A tryptophan, set on a strand among loops and helices, was the most distinctive residue at this site on the target, an SMI1/KNR4 family protein from Micromonospora. The binder was a 119-residue nanobody. All structures and outcomes here came from a prediction model, not from measurement, and real binding may differ.

Target sequence: MAASSVPLTTVLPVTDDRRALPPALSEAHEVGFDYRDGAGVDFEPYPDFLDAGETAEWWRAWTGNAELDGSEFRVFGQDGTGGLAAFWLVRDGEPIERQPVVFLGSEGEMGVVAQNLWAYLWLLADGFGPWEATAYPDHEHEPRMDGRLTEIAERWAPSQRRSASEVIAAAREEFPGFEELIDSMCR

Starting nanobody: QVQLQESGGGLVQAGGSLRLSCAASGSISSFAAVGWYRQAPGKLRELVAAILKSGSTIYADSVKGRFTISRDNAKNTVYLQMNSLKAEDTAVYYCNALIYTSDLSGKYWGQGTQVTVSS

Predicted starting complex, target first:
Amino acid sequence: MAASSVPLTTVLPVTDDRRALPPALSEAHEVGFDYRDGAGVDFEPYPDFLDAGETAEWWRAWTGNAELDGSEFRVFGQDGTGGLAAFWLVRDGEPIERQPVVFLGSEGEMGVVAQNLWAYLWLLADGFGPWEATAYPDHEHEPRMDGRLTEIAERWAPSQRRSASEVIAAAREEFPGFEELIDSMCR
Amino acid sequence: QVQLQESGGGLVQAGGSLRLSCAASGSISSFAAVGWYRQAPGKLRELVAAILKSGSTIYADSVKGRFTISRDNAKNTVYLQMNSLKAEDTAVYYCNALIYTSDLSGKYWGQGTQVTVSS
């Protein structure tokens, strides 16, 4: 258990049940995402994280495992099929911005889509949402850069610019045990 | 690199008990998951039990109710208490850790300890 709470101006503990999104993510969510009649990004961003009860209800339904509560996740949005995107609180003692972003699809598709928030911002700027990143490259996706999302990524993550394919590849390389772990939770 | 060292394996009669230990060279409280897999001859390696960073536990259906996983963070050790052992539990048992700290990222395995259950 790693909890140390100092709510102003300091690094927040990763186990904090705070619902407020990191500011950079909130800005990206306010831009919104262009569905383009199925050809674009199918993602409905939330204004804040799901609370602990909502997270547990989702995780128990998703896994079929009533003994779990999903407390390792901070859910911030969904795709059109009901798959959820979340930070996975796996790096002990690190702030939420440094935690990886994962997607857990409604039909069991899943993946780590970005190594941290900064990489995720560049993924979004490159026209990939969480589902599109999880389906890459097997699903043909014709991304369009979004200048508003690019401007946000340049302000918050200026030294971390990468193409979507680089972001996705790095995340998959760092977290090869994710899918096996998630599968082990399912009943 | 992290090292995982299993101990506690051996020969036991059906219905008996064993306790496996996995001593880690790093802080197990920081691991994303730590637990036990087993592999019998001619079979695929399968999950037996794991403890998540949150403290939640996972068990294979075949061992649920008979095996108990636990951890001692002060000793950086994970235990598998195996009760009511059956011949089908005969396997090499491996400790496994998933670690995603700032310094370490990946899956780590011990060398394994043999458990043999005689009928």

Residues were numbered sequentially along each chain, not by an antibody scheme. In the starting model, the nanobody's CDR3 lay against target Trp88, Val90 and the stretch from Glu174 to Leu181. CDR2 reached target Met185 and, along with CDR1, Asp92. Each variant was made from the best design so far, the current lead, and compared with it.

## S30N/K53F

Binder Ser30 in CDR1 and Lys53 in CDR2 both rested against target Asp92, with which the lysine formed a salt bridge. Replacing them with asparagine and phenylalanine reduced predicted binding. Phe53 still lay against Asp92, while Asn30 only grazed it and Val90. Losing the charge pair was a plausible cause, though neither mutation was tried alone.

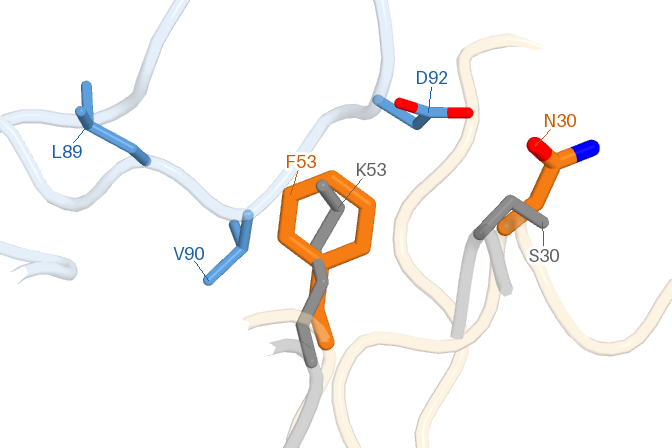
S30N and K53F beside target Leu89, Val90 and Asp92, with old side chains gray, new ones orange and target residues blue. Here and below, any dashes link polar atoms that lie close in one sampled model; some don't hold up in repeat predictions, and the text doesn't count them.

## S30R/S105K

This variant put positive charges in place of binder Ser30, beside target Asp92, and CDR3 Ser105, which hydrogen-bonded to the backbone of target Glu174. It was far less likely to bind, by the model. No reliable pose emerged. Despite the acidic neighbours, long side chains may not have fitted at one or both positions.

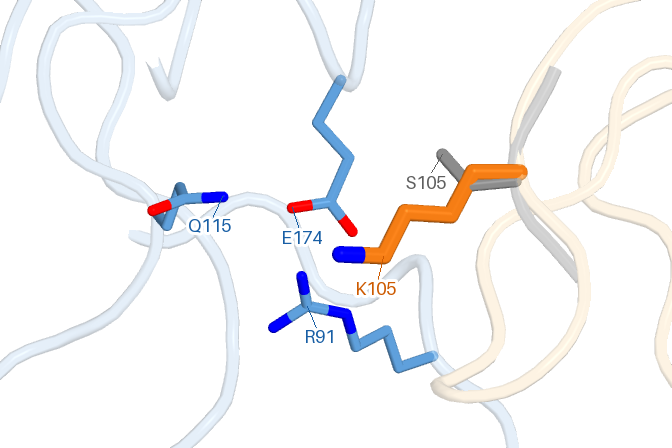
S105K, laid onto the earlier design's pose, with target Arg91, Gln115 and Glu174.

## S30T

Binder Ser30, in contact with target Asp92, became threonine. Predicted binding was essentially unchanged, and the starting design remained the current lead. Thr30 made the same contact, suggesting room for an extra methyl group but no benefit from it.

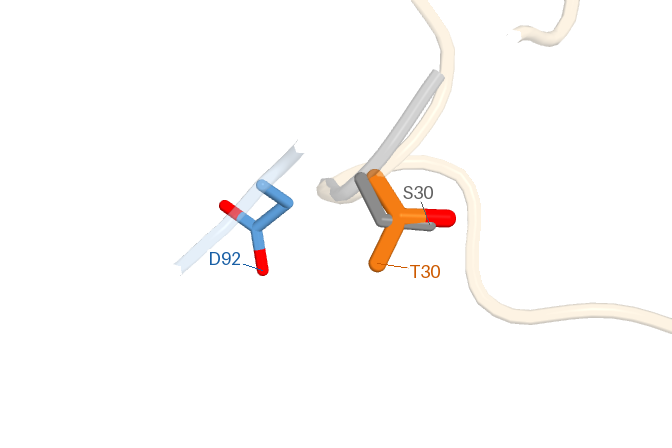
S30T next to target Asp92.

## L98R

Leu98 in the binder's CDR3 lay against target Gly177 and Leu181. Arginine here was predicted to be severely damaging. The model could not place the nanobody with confidence. Although target Glu180 was nearby, a charged group probably made a poor substitute for hydrocarbon against Leu181.

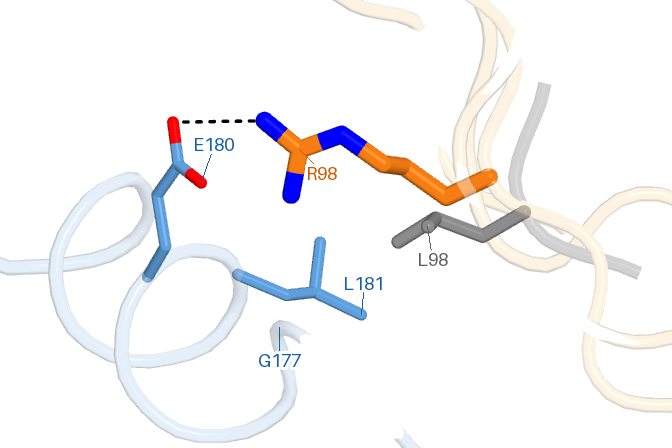
L98R with target Gly177, Glu180 and Leu181.

## K107V

Binder Lys107 in CDR3, which formed a salt bridge with target Glu180, was changed to valine. The variant was predicted to bind more tightly and became the current lead. Val107 settled against target Pro176. Binder Ala32 and Ala33 gained contact with target Val90 and Leu181 respectively, and the hydrogen bond from binder Tyr100 moved from the backbone of Gly177 to that of Pro176. Compact nonpolar packing may have been worth more than a salt bridge between flexible side chains.

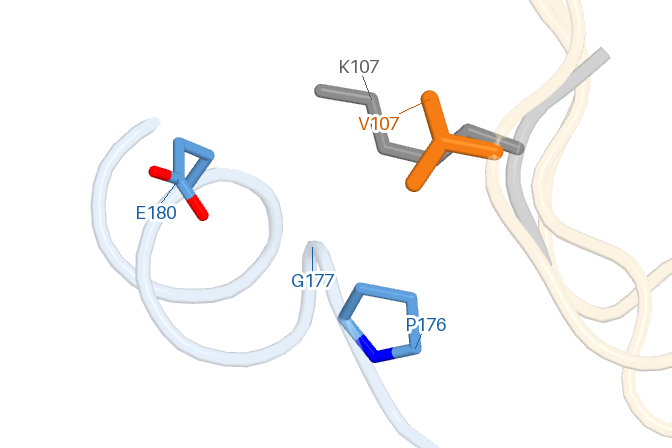
K107V with target Pro176, Gly177 and Glu180.

## L52F

In CDR2, binder Leu52 sat against target Met185. With phenylalanine in its place, predicted binding was sharply reduced. The ring reached both Leu181 and Met185, and binder Lys53 gained a hydrogen bond to the backbone of target Val90. However, binder Ala32, Ala33 and Leu98 lost their respective contacts with Val90, Leu181 and Gly177. The larger side chain may have propped the neighbouring loops away from the target.

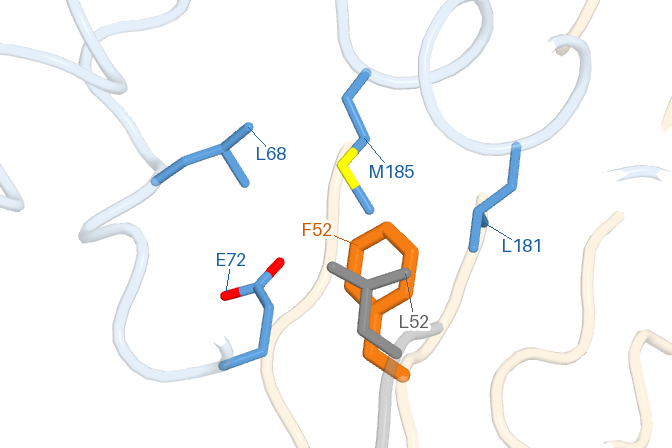
L52F among target Leu68, Glu72, Leu181 and Met185.

## Y100W

Binder Tyr100 in CDR3 nestled against target Trp88, Val90 and Phe175 and hydrogen-bonded to the Pro176 backbone. Tryptophan made the nanobody much less likely to bind, by the model. No convincing complex was found. The indole was probably too bulky for this pocket and could not reproduce the position of tyrosine's hydroxyl.

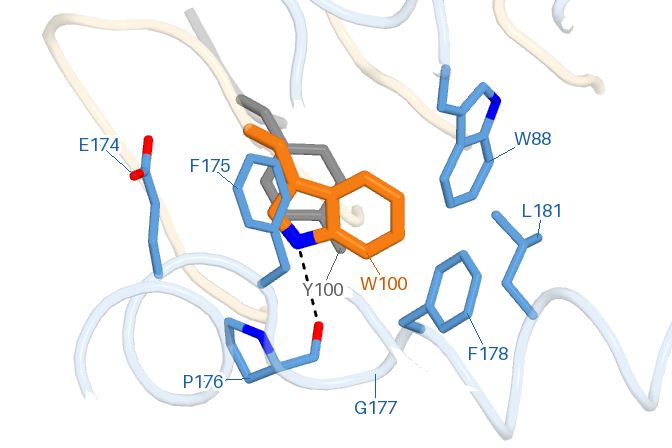
Y100W with target Trp88, Glu174 through Phe178, and Leu181.

## T57L/I58N

Two adjacent CDR2 residues were mutated: binder Thr57, which only brushed target Glu67, and Ile58, which lay on Met185. Together the mutations were predicted to be advantageous, and both passed into the current lead. Asn58 kept the Met185 contact and hydrogen-bonded to target Arg187 and to the side chain and backbone of Ser184. Leu57 just grazed target Leu68, and binder Lys64 gained packing against Glu67. An amide seemed well matched to this polar end of the helix, but the pair did not separate its contribution from the leucine's.

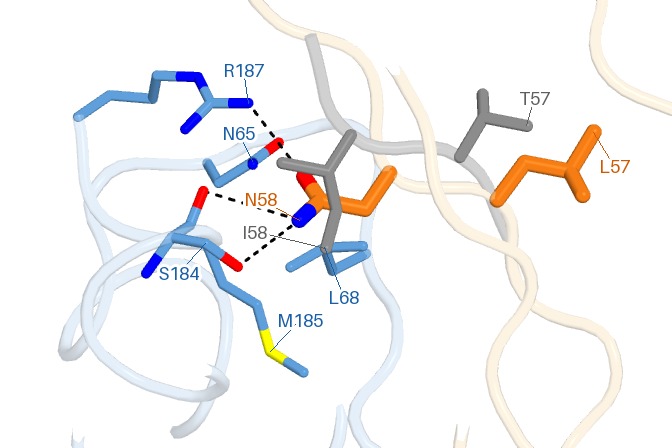
T57L and I58N with target Asn65, Leu68, Ser184, Met185 and Arg187.

## S54K/Y100F

Binder Ser54 in CDR2 touched target Ser71, while Tyr100 contacted Trp88, Val90, Glu174 and Phe175 and bonded to the Pro176 backbone. With lysine and phenylalanine substituted, the nanobody was predicted to bind far more weakly. Lys54 made a hydrogen bond to Ser71 and a salt bridge with target Glu72. Phe100 stayed among the nonpolar residues but had no hydroxyl for Pro176. The pose shifted, and binder Ser30, Ala32 and Ala33 lost earlier contacts as others formed. The hydroxyl may have held the ring in register, although Lys54 could also have moved the nanobody.

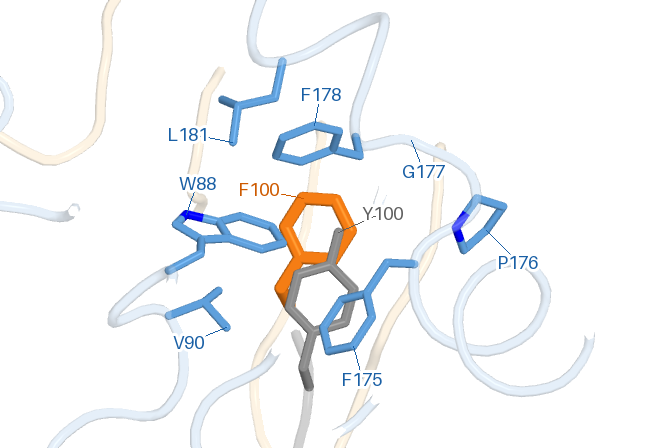
Y100F with target Trp88, Val90, Phe175 through Phe178, and Leu181.

## S56H

Binder Ser56 in CDR2 hydrogen-bonded to target Asp69. Its mutation to histidine greatly reduced predicted binding. His56 still bonded to Asp69, but binder Ala33, Leu47 and Asn58 lost their packing on target Leu181, Ser184 and Met185 respectively. Keeping the bond with a bigger side chain may have levered the nanobody away from that helix.

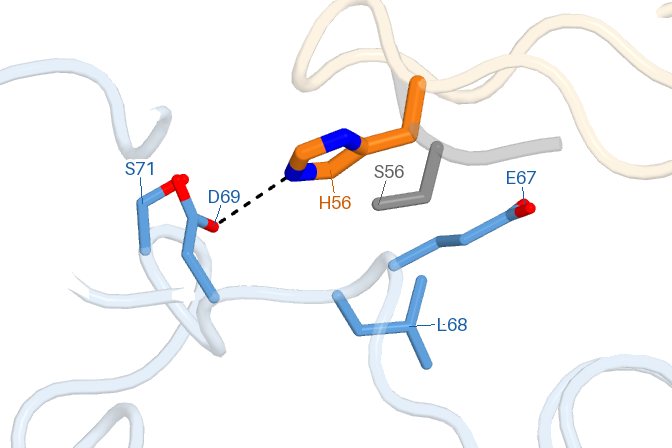
S56H beside target Glu67, Leu68, Asp69 and Ser71.

## S54K/N58L

Lysine again replaced binder Ser54, next to target Ser71, and leucine replaced Asn58, which bonded to target Ser184 and Arg187 and touched Met185. This combination was predicted to bind more weakly. Lys54 lay against target Glu72 and Leu89 without a salt bridge. Leu58 packed against Leu68 and Met185 but could not make the amide's hydrogen bonds. That fitted a preference for a polar residue at 58, though the lysine may have shared the cost.

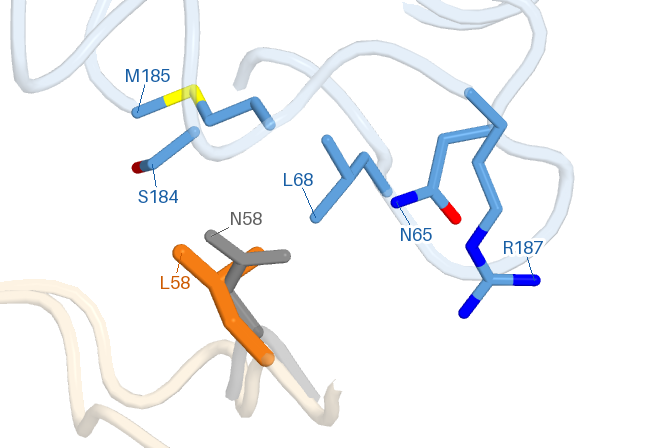
N58L with target Asn65, Leu68, Ser184, Met185 and Arg187.

## L98F

Binder Leu98, still resting on target Gly177 and Leu181, became phenylalanine. Predicted binding improved, and the mutation was carried into the current lead. Phe98 kept those contacts and extended to Glu180, while binder Tyr100 gained packing against target Pro176. Binder Asn58 exchanged its bond to the Ser184 side chain for one to Asn65 and left Met185, and Ala33 left Leu181. A flat ring probably covered the surface beside the glycine more fully than leucine had.

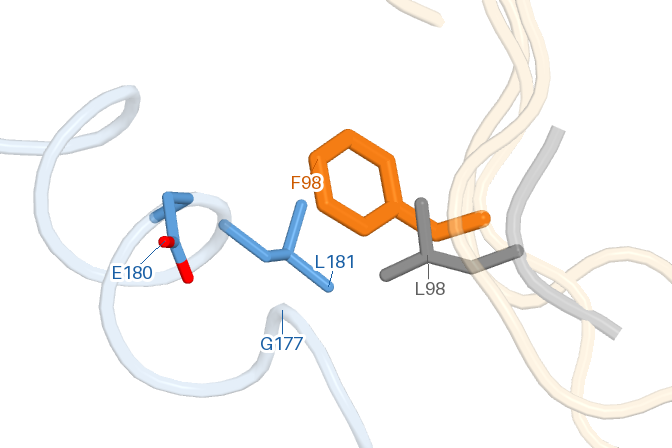
L98F with target Gly177, Glu180 and Leu181.

## F98W/G106E

Binder Phe98 spanned target Gly177, Glu180 and Leu181, and Gly106 in CDR3 made only glancing contact with Pro176. Changing them to tryptophan and glutamate was predicted to be damaging. Trp98 hydrogen-bonded to the Gly177 backbone and lay against Glu180 and Leu181, while Glu106 remained marginal. The contacts offered no clear explanation. Extra bulk, lost glycine flexibility or a negative charge near an acidic surface could each have contributed.

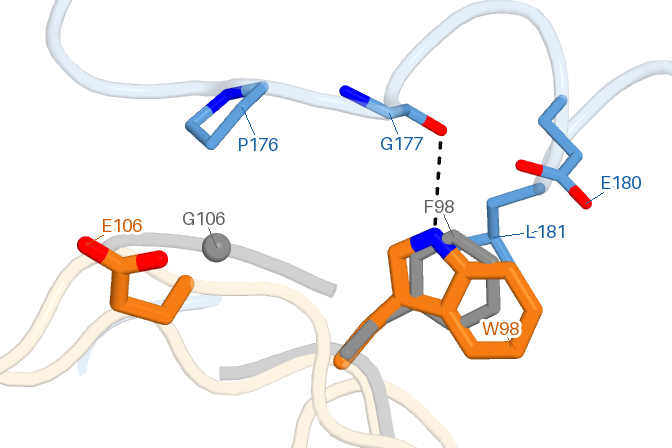
F98W and G106E with target Pro176, Gly177, Glu180 and Leu181.

## Y100G

This mutation removed the side chain of binder Tyr100, which packed against target Trp88, Val90, Phe175 and Pro176 and bonded to the proline's backbone. By the model, the variant was far less likely to bind. It had no dependable pose, presumably because glycine left the pocket empty and loosened CDR3.

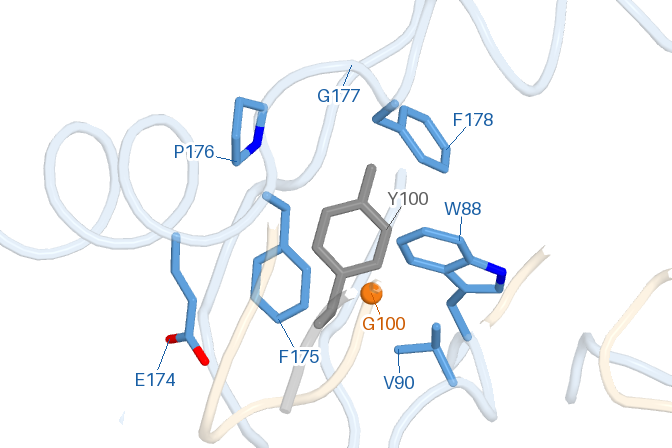
Y100G, laid onto the earlier design's pose, with target Trp88, Val90 and Glu174 through Phe178.

## S54G

In the current lead, binder Ser54 only skimmed target Ser71 and Glu72. Glycine was predicted to be tolerated, with no real gain or loss, and was not kept. Gly54 made no lasting contact. Elsewhere, binder Asp61 came against target Arg187 as Asn58 lost its bond to that residue. The serine side chain apparently contributed little.

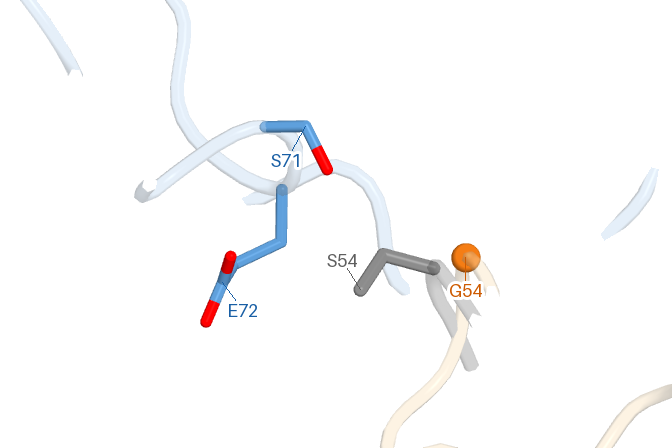
S54G near target Ser71 and Glu72.

## Y100T

Threonine replaced binder Tyr100 in the pocket lined by target Trp88, Val90, Phe175 and Pro176. Predicted binding was drastically reduced. The model settled on no trustworthy arrangement. Threonine retained a hydroxyl but was probably too short to fill the pocket or reach the Pro176 backbone.

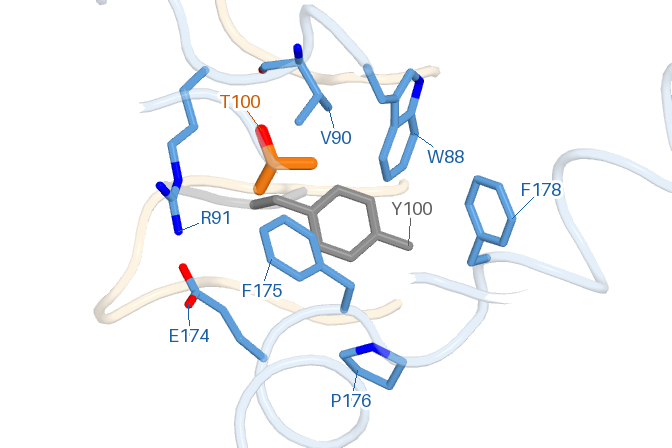
Y100T, laid onto the earlier design's pose, with target Trp88, Val90, Arg91, Glu174 through Pro176, and Phe178.

## S105I

Binder Ser105, hydrogen-bonded to the backbone of target Glu174, was mutated to isoleucine. The change was predicted to be highly damaging. The nanobody's placement became uncertain. Isoleucine lacked the hydroxyl and added bulk close to the target's main chain. Together with S30R/S105K, this suggested a need for a small polar residue here.

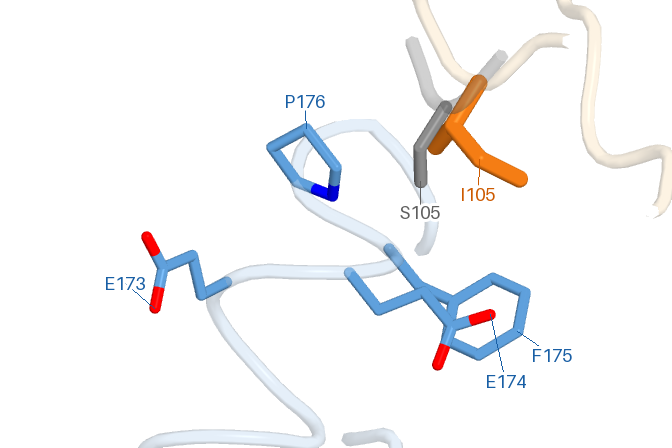
S105I beside target Glu173 through Pro176.

## A32M

Binder Ala32 in CDR1 lay at the edge of contact with target Val90 and Leu181. The methionine variant was predicted to bind more weakly. Met32 packed against both residues, and CDR2 gained hydrogen bonds to target Glu67, Cys186 and Arg187. However, binder Ser30 lost its packing on Asp92, and Lys53 its packing on Val90 and Asp92. The longer side chain may have tilted the nanobody away from that loop.

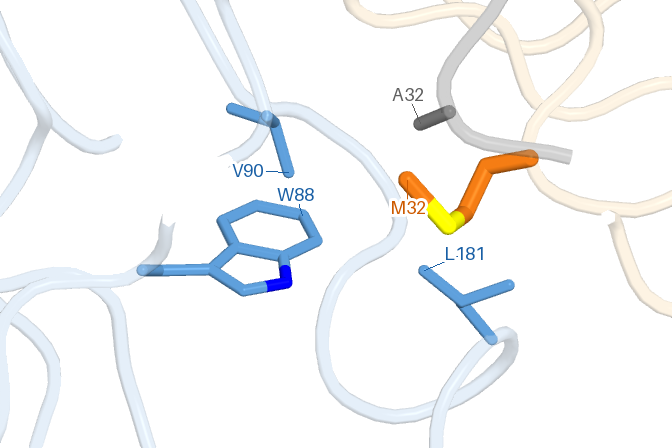
A32M with target Trp88, Val90 and Leu181.

## What the predictions favored

The best design carried T57L/I58N/L98F/K107V. It was predicted to bind much more tightly than the starting nanobody, and its interface was modelled with confidence.

Final nanobody: QVQLQESGGGLVQAGGSLRLSCAASGSISSFAAVGWYRQAPGKLRELVAAILKSGSLNYADSVKGRFTISRDNAKNTVYLQMNSLKAEDTAVYYCNAFIYTSDLSGVYWGQGTQVTVSS

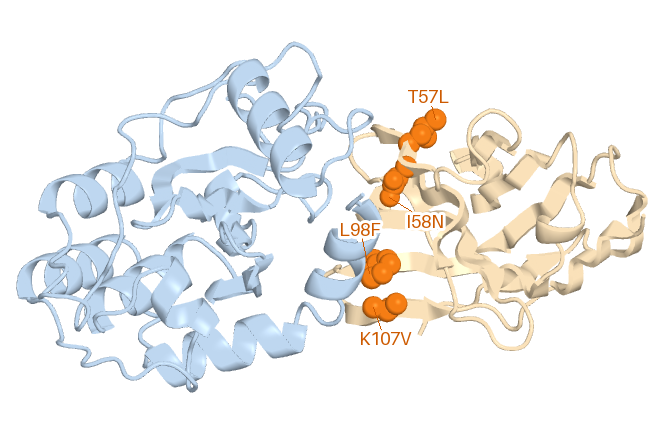
The final complex, with the target pale blue, the binder pale orange and side chains that differ from the start as orange spheres.

The predictions favored tyrosine at binder position 100, with its ring against target Trp88, Val90, Phe175 and Pro176 and its hydroxyl bonded to the backbone. Every variant that replaced it fared far worse. At 98 they favored a nonpolar residue, best of all phenylalanine, across target Gly177, Glu180 and Leu181. Valine was preferred to lysine at 107, although its Pro176 contact was not prominent in the final model.

Around this core, the model favored serine at binder position 105 for the Glu174 backbone, serine at 56, and leucine at 52 against Met185. Asn58, introduced with Leu57, supplied hydrogen bonds to target Asn65, Ser184 and Arg187. Binder Lys53 paired with target Asp92, framework Leu47 rested on Ser184, and the Tyr59 backbone bonded to Arg187. Position 30 accepted threonine and position 54 glycine, without predicted gain.

The predictions argued against extra bulk at binder positions 32, 52, 56 and 105, where it tended to cost contacts elsewhere or the pose itself. They also gave no support to adding charge simply because the target was acidic: every variant that introduced lysine or arginine had reduced predicted binding, though most carried a second mutation.